The starting design is an 87-residue minibinder that lays its N-terminal loop along its target and rests two helices against a neighbouring surface. The target is a C-type lectin domain-containing protein from Percomorphaceae, and the sequence shown may be just one domain of it. All structures and binding outcomes here are computer predictions, not measurements.

Target sequence: MVKCHFDKVLILKKKTNNKNEKTKKQEICSHYAQQGWLYFNGSFYYISSITKSWQDSRDDCLQRGAVLAIISNTEEQEFIRLQQKVMWIGLTDRETEGVWKWVDETPMTASFWYSGEPNNFNGRNEDCVVINHNYDYENNWNDAACENLNFWLCEKDM

Starting binder sequence: QPANVWIPVKEEDWTPDEQTEVASLEAQRRALSAELGRIHQLMKRTPLDDAAYAGYQAEYARIEPQKDPLQARFKELRQRAVDRLLQ

Modelled complex:
């Protein structure tokens, strides 16, 4: 049985005193740990070992009961950057050019665009976002053609 | 044995020697990343049938693997820090 050690993480940051919630969290964590998901700060993350288009990556996350990753703060951005892969995230302007939207309509409260991105590329097919183009540690989002094959990152809230 | 939980390593969690080495690794990775980013932007603006595209693609392929040993060393240092945090 794969053990989840997030009780040690809770001790490092903050203890919970809800006994039923701890048991449910342990069961959920064990389920996702057995499937190779990472746990960070209240969410589970799946990093693909193969590549797909943005749309096929989005569909894969949905089939796993997750979404392409939605980055809402600097801690999440740092965690994802440290995985050191070029990965699709759940940001696109396919509905309205120049209007970037998360796949779940969550408002953009933070952004981490590489300098000069998104650019005014006349090709119109660079409507999807990858993280970690190896440009900068903190600001590494780049728009790319949604048909490109990249690794992808799924996120599911606990 | 912490299999799947990601544990953040903050600046204060490094030893002073590790902090120095991590800073050096980051500076080297940043320099390679800047070069790769420049080439990537050139490739985005270059048609696939332009002779220059193949040159940019080859230069990108030559530089990108140079990041591998830097990434491996950083992962090793990070794991040492995580092991201390979990004691």
């Amino acid at each position: 049985m794969v053990k989840c050690h997030f009780d040690k993480v809770l001790i490092l940051k903050k203890k919970t005193n809800n006994k039923n919630e701890k048991t449910k969290k342990q069961e959920i964590c064990s389920h996702y740990a057995q499937q190779g998901w990472l746990y960070f700060n209240g969410s589970f993350y799946y990093i693909s070992s193969i590549t797909k288009s943005w749309q096929d990556s989005r569909d894969d996350c949905l089939q796993r009961g997750a979404v392409l990753a939605i980055i809402s703060n600097t801690e999440e951005q740092e965690f994802i950057r440290l995985q050191q892969k070029v990965m699709w995230i759940g940001l696109t302007d396919r509905e309205t050019e120049g209007v970037w939207k998360w796949v779940d309509e969550t408002p953009m409260t933070a952004s981490f665009w590489y300098s000069g991105e998104p650019n005014n590329f006349n090709g119109r097919n660079e409507d999807c976002v990858v993280i970690n183009h190896n440009y900068d540690y903190e600001n590494n989002w780049n728009d790319a053609a949604c048909e490109n094959l990249n690794f992808w990152l799924c996120e599911k809230d606990m | 044995q912490p299999a799947n939980v990601w544990i953040p390593v903050k600046e204060e969690d490094w030893t002073p020697d590790e902090q120095t080495e991590v800073a050096s690794l980051e500076a080297q990775r940043r320099a390679l990343s800047a070069e790769l980013g420049r080439i990537h932007q050139l490739m985005k603006r270059t048609p696939l049938d332009d002779a220059a595209y193949a040159g940019y693609q080859a230069e990108y392929a030559r530089i990108e693997p140079q990041k591998d040993p830097l990434q491996a060393r950083f992962k090793e240092l990070r794991q040492r820090a995580v092991d201390r945090l979990l004691q």

In the binder's loop, Asn4 and Trp6 form backbone hydrogen bonds with target Tyr39, and the Trp6 side chain lies against target Phe40, Phe79, Leu82 and Gln83. On the first helix, Lys44 forms salt bridges with target Glu117, Glu126 and Asp143, while Arg29 sits near target Arg81. The second helix sets Phe74 against target Leu82 and Leu86 against target Lys8. Each mutant is made from the running best, initially this design, and compared with it.

The first mutant carries Arg29→Val in the first helix, a substitution predicted to boost binding. The arginine holds a positive charge close to that of target Arg81, whereas valine is neutral and rests on target Tyr137. Binder Glu26 also gains a hydrogen bond to Tyr137, and Leu36 meets target Asn134, although Ser33 loses its bond to the Asn134 backbone. Relief of repulsion, together with new packing, is a plausible explanation. This mutant becomes the running best.

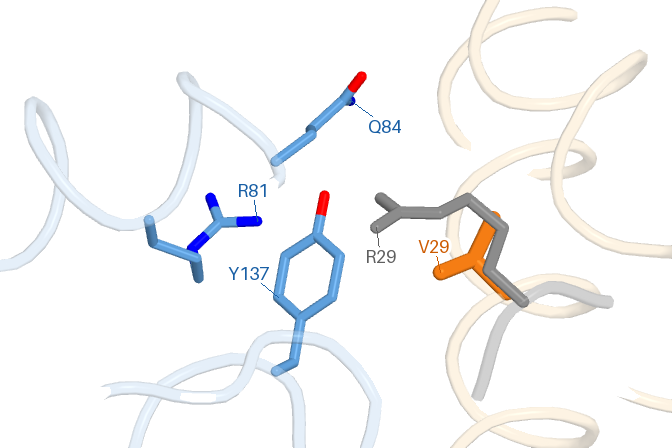
Arg29→Val near target Arg81, Gln84 and Tyr137, with the old side chain in gray, the new one in orange and target residues in blue. The close-ups each come from a single predicted structure, whose polar contacts are dashed; the description keeps to bonds found in a majority of the models.

The next mutant combines Trp6→Met in the loop with Lys44→Arg in the first helix. Of the two designs, the better predicted binder is the running best, by far. There, Trp6 fills a largely hydrophobic patch, and Lys44 supplements its salt bridges with contacts to target Phe121 and Asn142. The mutant cannot be placed reliably on the target, so its contacts are unknown. Loss of the broad indole ring is a reasonable suspect, since arginine keeps the charge of lysine, but the two effects cannot be separated.

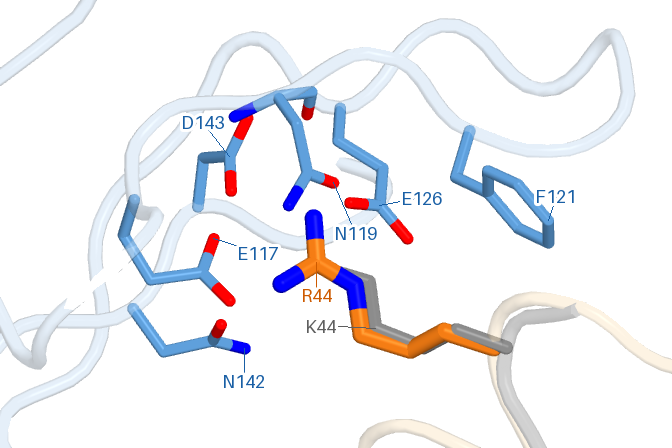
Lys44→Arg, laid onto the earlier design's pose, among target residues including Glu117, Glu126 and Asp143.

With Leu85→Phe introduced near the end of the second helix, predicted affinity holds about steady. Leucine has no consistent partner, while phenylalanine lies against target Lys8 and hydrogen-bonds to it through its own backbone. These added contacts seem to be worth little, and the substitution is not kept.

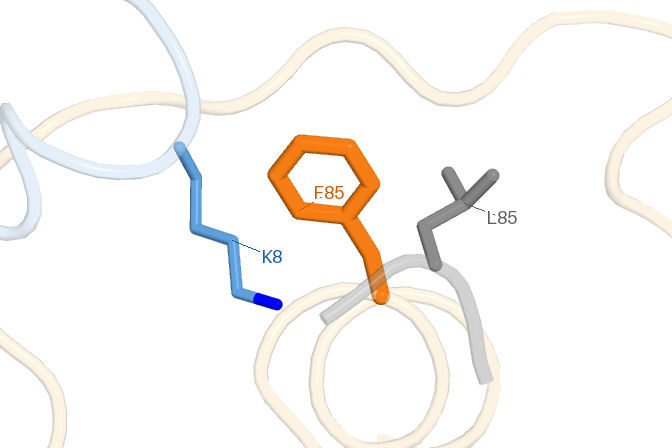
Leu85→Phe beside target Lys8.

In the first helix, Leu36→Lys reduces predicted binding. Leucine rests against target Asn134, and lysine keeps that contact while adding a hydrogen bond. A new bond need not be a net gain: it may fail to repay the cost of drawing a charged group partly out of water. Leu36 stays.

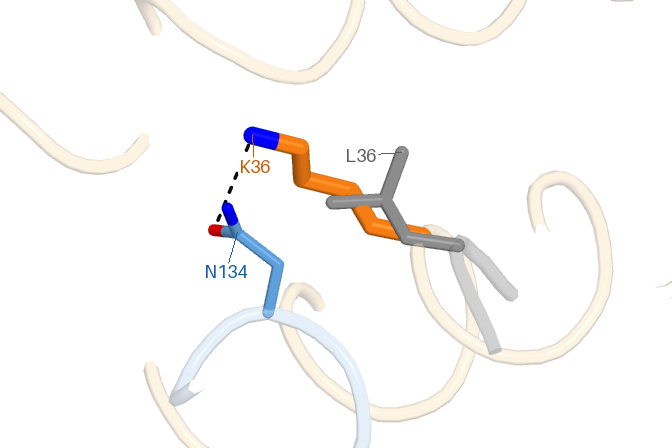
Leu36→Lys beside target Asn134.

Between the running best and a mutant with Glu26→Ile and Leu36→Glu, both in the first helix, the prediction strongly favors the running best. No dependable binding arrangement emerges for the mutant. Isoleucine cannot reproduce the hydrogen bond from Glu26 to target Tyr137, and glutamate again puts a charge where leucine meets target Asn134. Either substitution, or both, could be responsible.

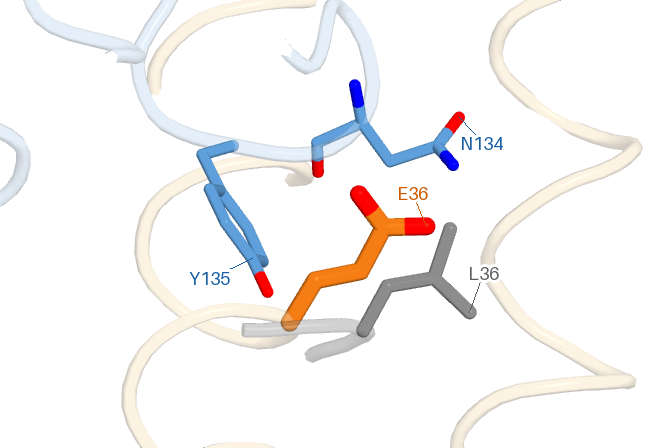
Leu36→Glu near target Asn134 and Tyr135.

With Trp6→Val and Glu26→Val introduced together, computed affinity falls sharply, and the binder's position on the target becomes uncertain. Valine is much too small to cover the surface that tryptophan spans, from target Phe40 to Gln83. At position 26, it has no polar group to offer target Tyr137. Both positions have now appeared in other damaging pairs, which suggests that they matter without isolating either.

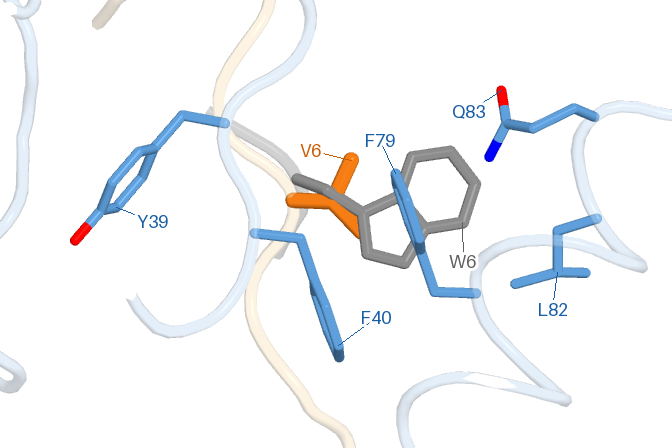
Trp6→Val among target Tyr39, Phe40, Phe79, Leu82 and Gln83.

Pairing Leu36→Val with Lys44→Glu in the first helix does not appreciably alter predicted binding. Valine preserves the packing against target Asn134. Glutamate gives up the lysine's salt bridges and sits near the like charge of target Glu126, while binder Gln41 loses its hydrogen bond to target Glu117. The contacts do not explain why so much disruption is tolerated. The salt bridges may contribute little overall, or valine may offset their loss. Neither substitution is carried forward.

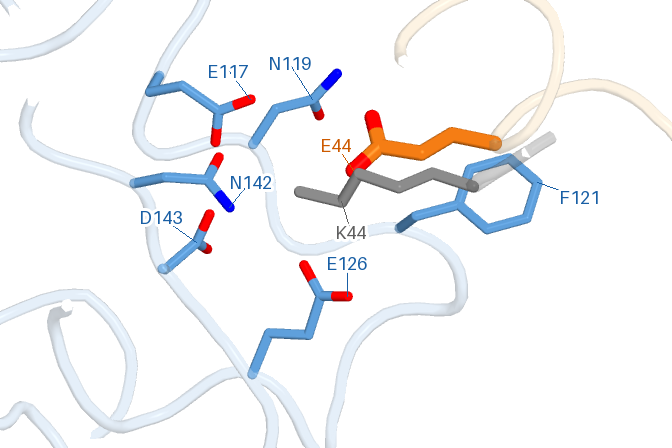
Lys44→Glu facing target Glu117, Glu126, Asp143 and their neighbours.

Of the running best and the Gln71→Thr mutant, neither is clearly the better predicted binder. From the second helix, glutamine touches target Gln84 and hydrogen-bonds to target His133. The shorter threonine retains only the Gln84 contact, so the hydrogen bond appears dispensable. The running best is unchanged.

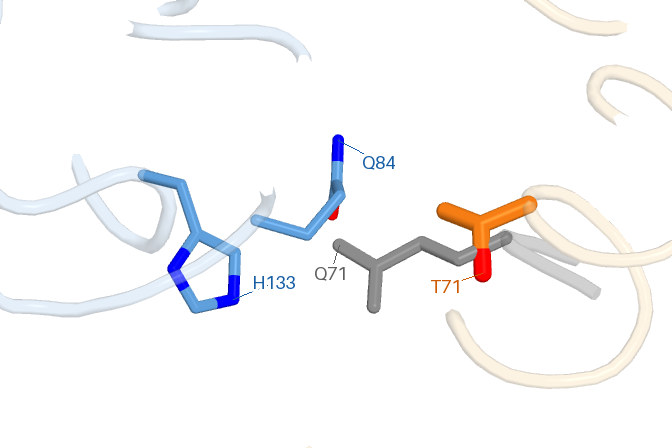
Gln71→Thr with target Gln84 and His133.

With Ser33→Ile in the first helix, modelled affinity falls. Serine sits against target Asp136, and isoleucine extends that contact to Asn134 and Tyr137. On the second helix, however, Glu64 loses its hydrogen bond to target Asn134, and Lys67 loses one to the backbone of target His133. The bulky, branched side chain may disturb the fit of both helices against this polar target loop. Ser33 is retained.

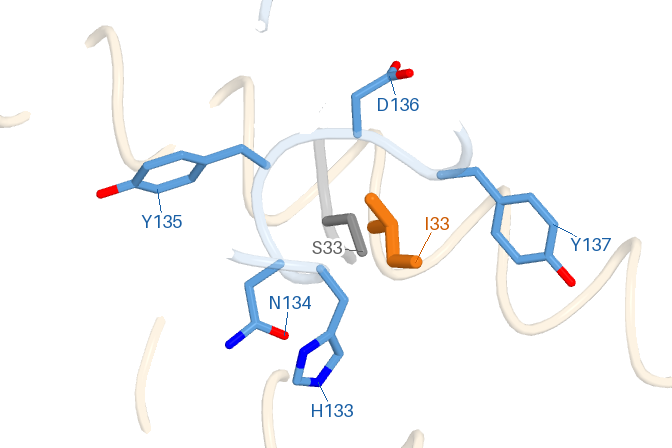
Ser33→Ile against the target loop from His133 to Tyr137.

In the binder's N-terminal loop, Val5→Trp greatly reduces predicted binding. Valine fits against target Cys4, His5 and Tyr39, between the two binder residues that pair with the Tyr39 backbone. The mutant yields no trustworthy complex. Tryptophan is probably too large for this space and may pry the paired backbones apart. Because the substitution is made alone, the loss can be assigned to position 5, where valine remains.

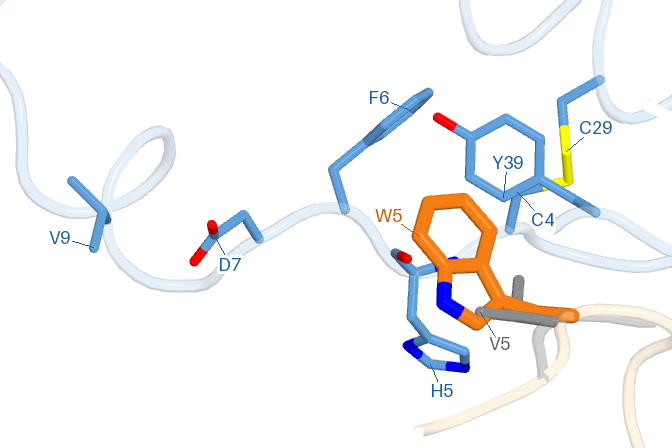
Val5→Trp among target residues including Cys4, His5, Val9 and Tyr39.

Another mutant joins Ala3→Ser in the N-terminal loop with Pro47→Ala in the loop between the helices. Compared with the running best, the mutant is the better predicted binder. Ala3 only grazes target Leu38, whereas serine hydrogen-bonds to target His5 and to the backbone of target Lys3. Binder Pro2 and Asn4 also gain backbone bonds with Lys3, and Ile7 reaches target Leu12. A more firmly fastened loop is an attractive explanation. Position 47 has no lasting target contact in either design, but replacing proline could affect how the helices sit, so the credit belongs to the pair. Both enter the running best.

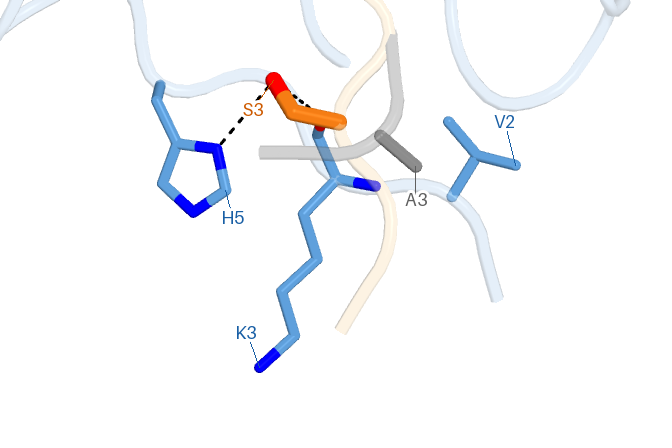
Ala3→Ser beside target Val2, Lys3 and His5.

With Arg30→Ile in the first helix and Glu64→Gln in the second, expected affinity falls. Isoleucine still lies on target Tyr137 but forfeits the arginine's salt bridge to target Glu138. Glutamine keeps a hydrogen bond to target Asn134 but loses the packing there, and binder Lys67 no longer bonds to that residue. A thinner polar network may account for the decline, though the share of each substitution is unknown. Both are set aside.

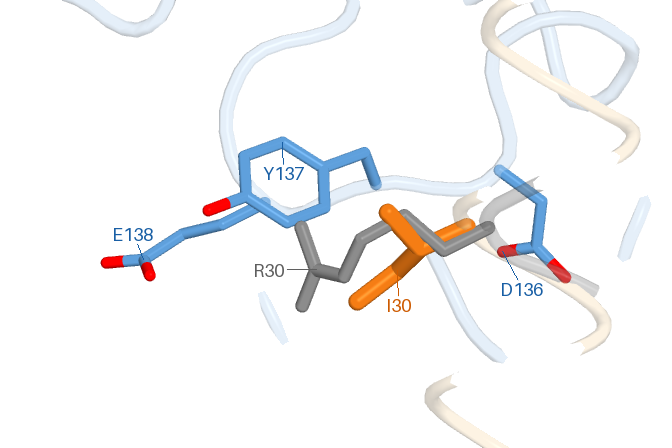
Arg30→Ile near target Asp136, Tyr137 and Glu138.

Near the binder's C-terminus, Leu85→Tyr leaves predicted binding essentially unaltered. Leucine just brushes target Leu12, while tyrosine rests on target Lys8 and hydrogen-bonds to its backbone. Binder Leu86 gains a contact with target His5, but Ile7 loses its contact with Leu12. As with phenylalanine, an aromatic ring here brings no evident advantage, and Leu85 stays.

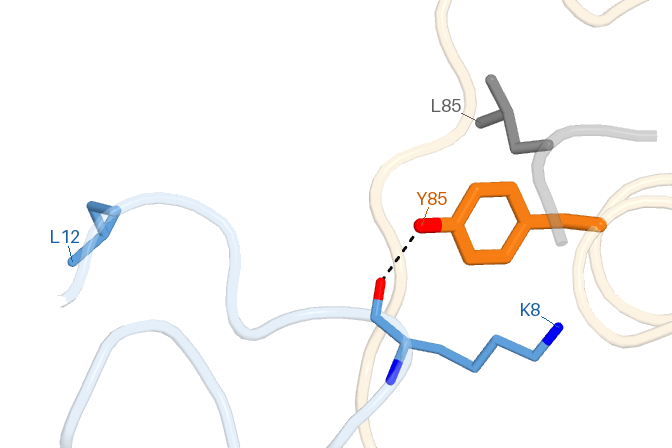
Leu85→Tyr with target Lys8 and Leu12.

Between the running best and the Asn4→Lys mutant, the binding prediction shows no clear preference. Lysine loses the asparagine's hydrogen bond to the backbone of target Trp37 and trades packing on target Cys4 for Val2. Nearby, binder Pro2 loses its bond to target Lys3, and Ile7 parts from target Leu12. Position 4 nevertheless keeps its backbone bonds with Lys3 and Tyr39, which suggests that its main chain matters more than its side chain. Lysine is not adopted.

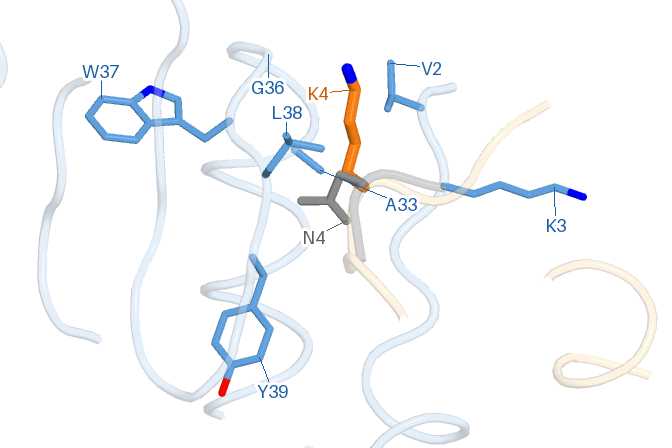
Asn4→Lys among target residues including Val2, Lys3, Ala33, Trp37 and Tyr39.

With Val29→Met introduced in the first helix, predicted affinity rises. Valine rests on target Tyr137, whereas methionine makes only glancing contact with target Gln84 and Asp136. Neighbouring binder Arg30 gains packing against Asp136 and a hydrogen bond to its backbone, but gives up the salt bridge to target Glu138 and approaches target Arg81. Binder Glu26 and Leu36 also lose packing. These mixed changes do not readily explain the gain, although flexible, uncharged methionine may let the helix settle differently. The substitution is kept.

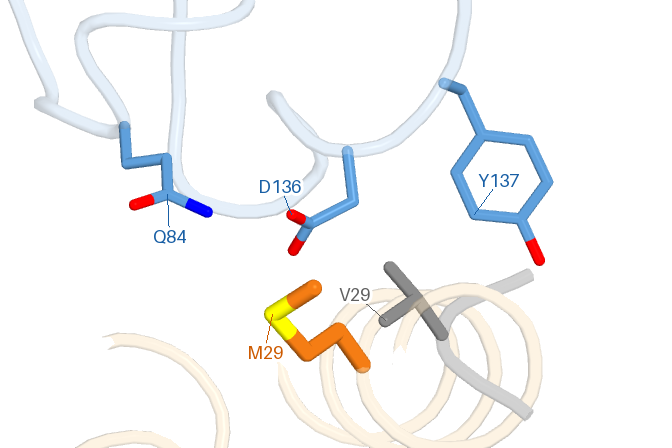
Val29→Met near target Gln84, Asp136 and Tyr137.

This last mutant is the best design overall. It differs from the start by Ala3→Ser, Arg29→Met and Pro47→Ala, and is predicted to bind far better, with a confidently modelled interface.

Final binder sequence: QPSNVWIPVKEEDWTPDEQTEVASLEAQMRALSAELGRIHQLMKRTALDDAAYAGYQAEYARIEPQKDPLQARFKELRQRAVDRLLQ

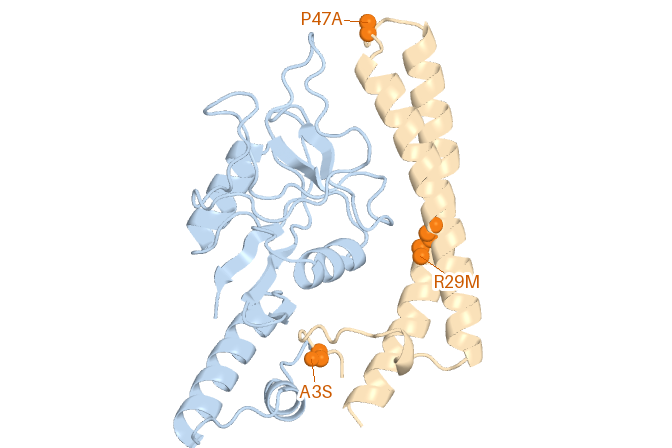
The final complex, with the target in pale blue, the binder in pale orange and the side chains that differ from the start as orange spheres.

Against this target, the predictions favor a binder whose N-terminal loop pairs its backbone with target Lys3 and Tyr39. That loop does best with a small hydrogen-bonding serine at position 3, tested only alongside Ala47, a compact valine at 5, and tryptophan at 6 over target Phe40, Phe79 and Leu82. Great bulk at position 5 is strongly disfavored. Shrinking Trp6 or removing the polar group of Glu26 also looks risky, although that evidence comes from paired substitutions.

Along the helices, the predictions favor an uncharged residue at position 29 near target Arg81, with methionine the best of those tried. Facing the target loop from His133 to Glu138, they prefer small, polar serine to isoleucine at 33, an uncharged aliphatic side chain at 36, and the charged Arg30 and Glu64 to their joint neutral replacement. The side chains tried at positions 4, 71 and 85 make little difference, and even charge reversal at 44 is tolerated alongside Val36, so extra contacts at these sites are no assurance of better predicted binding.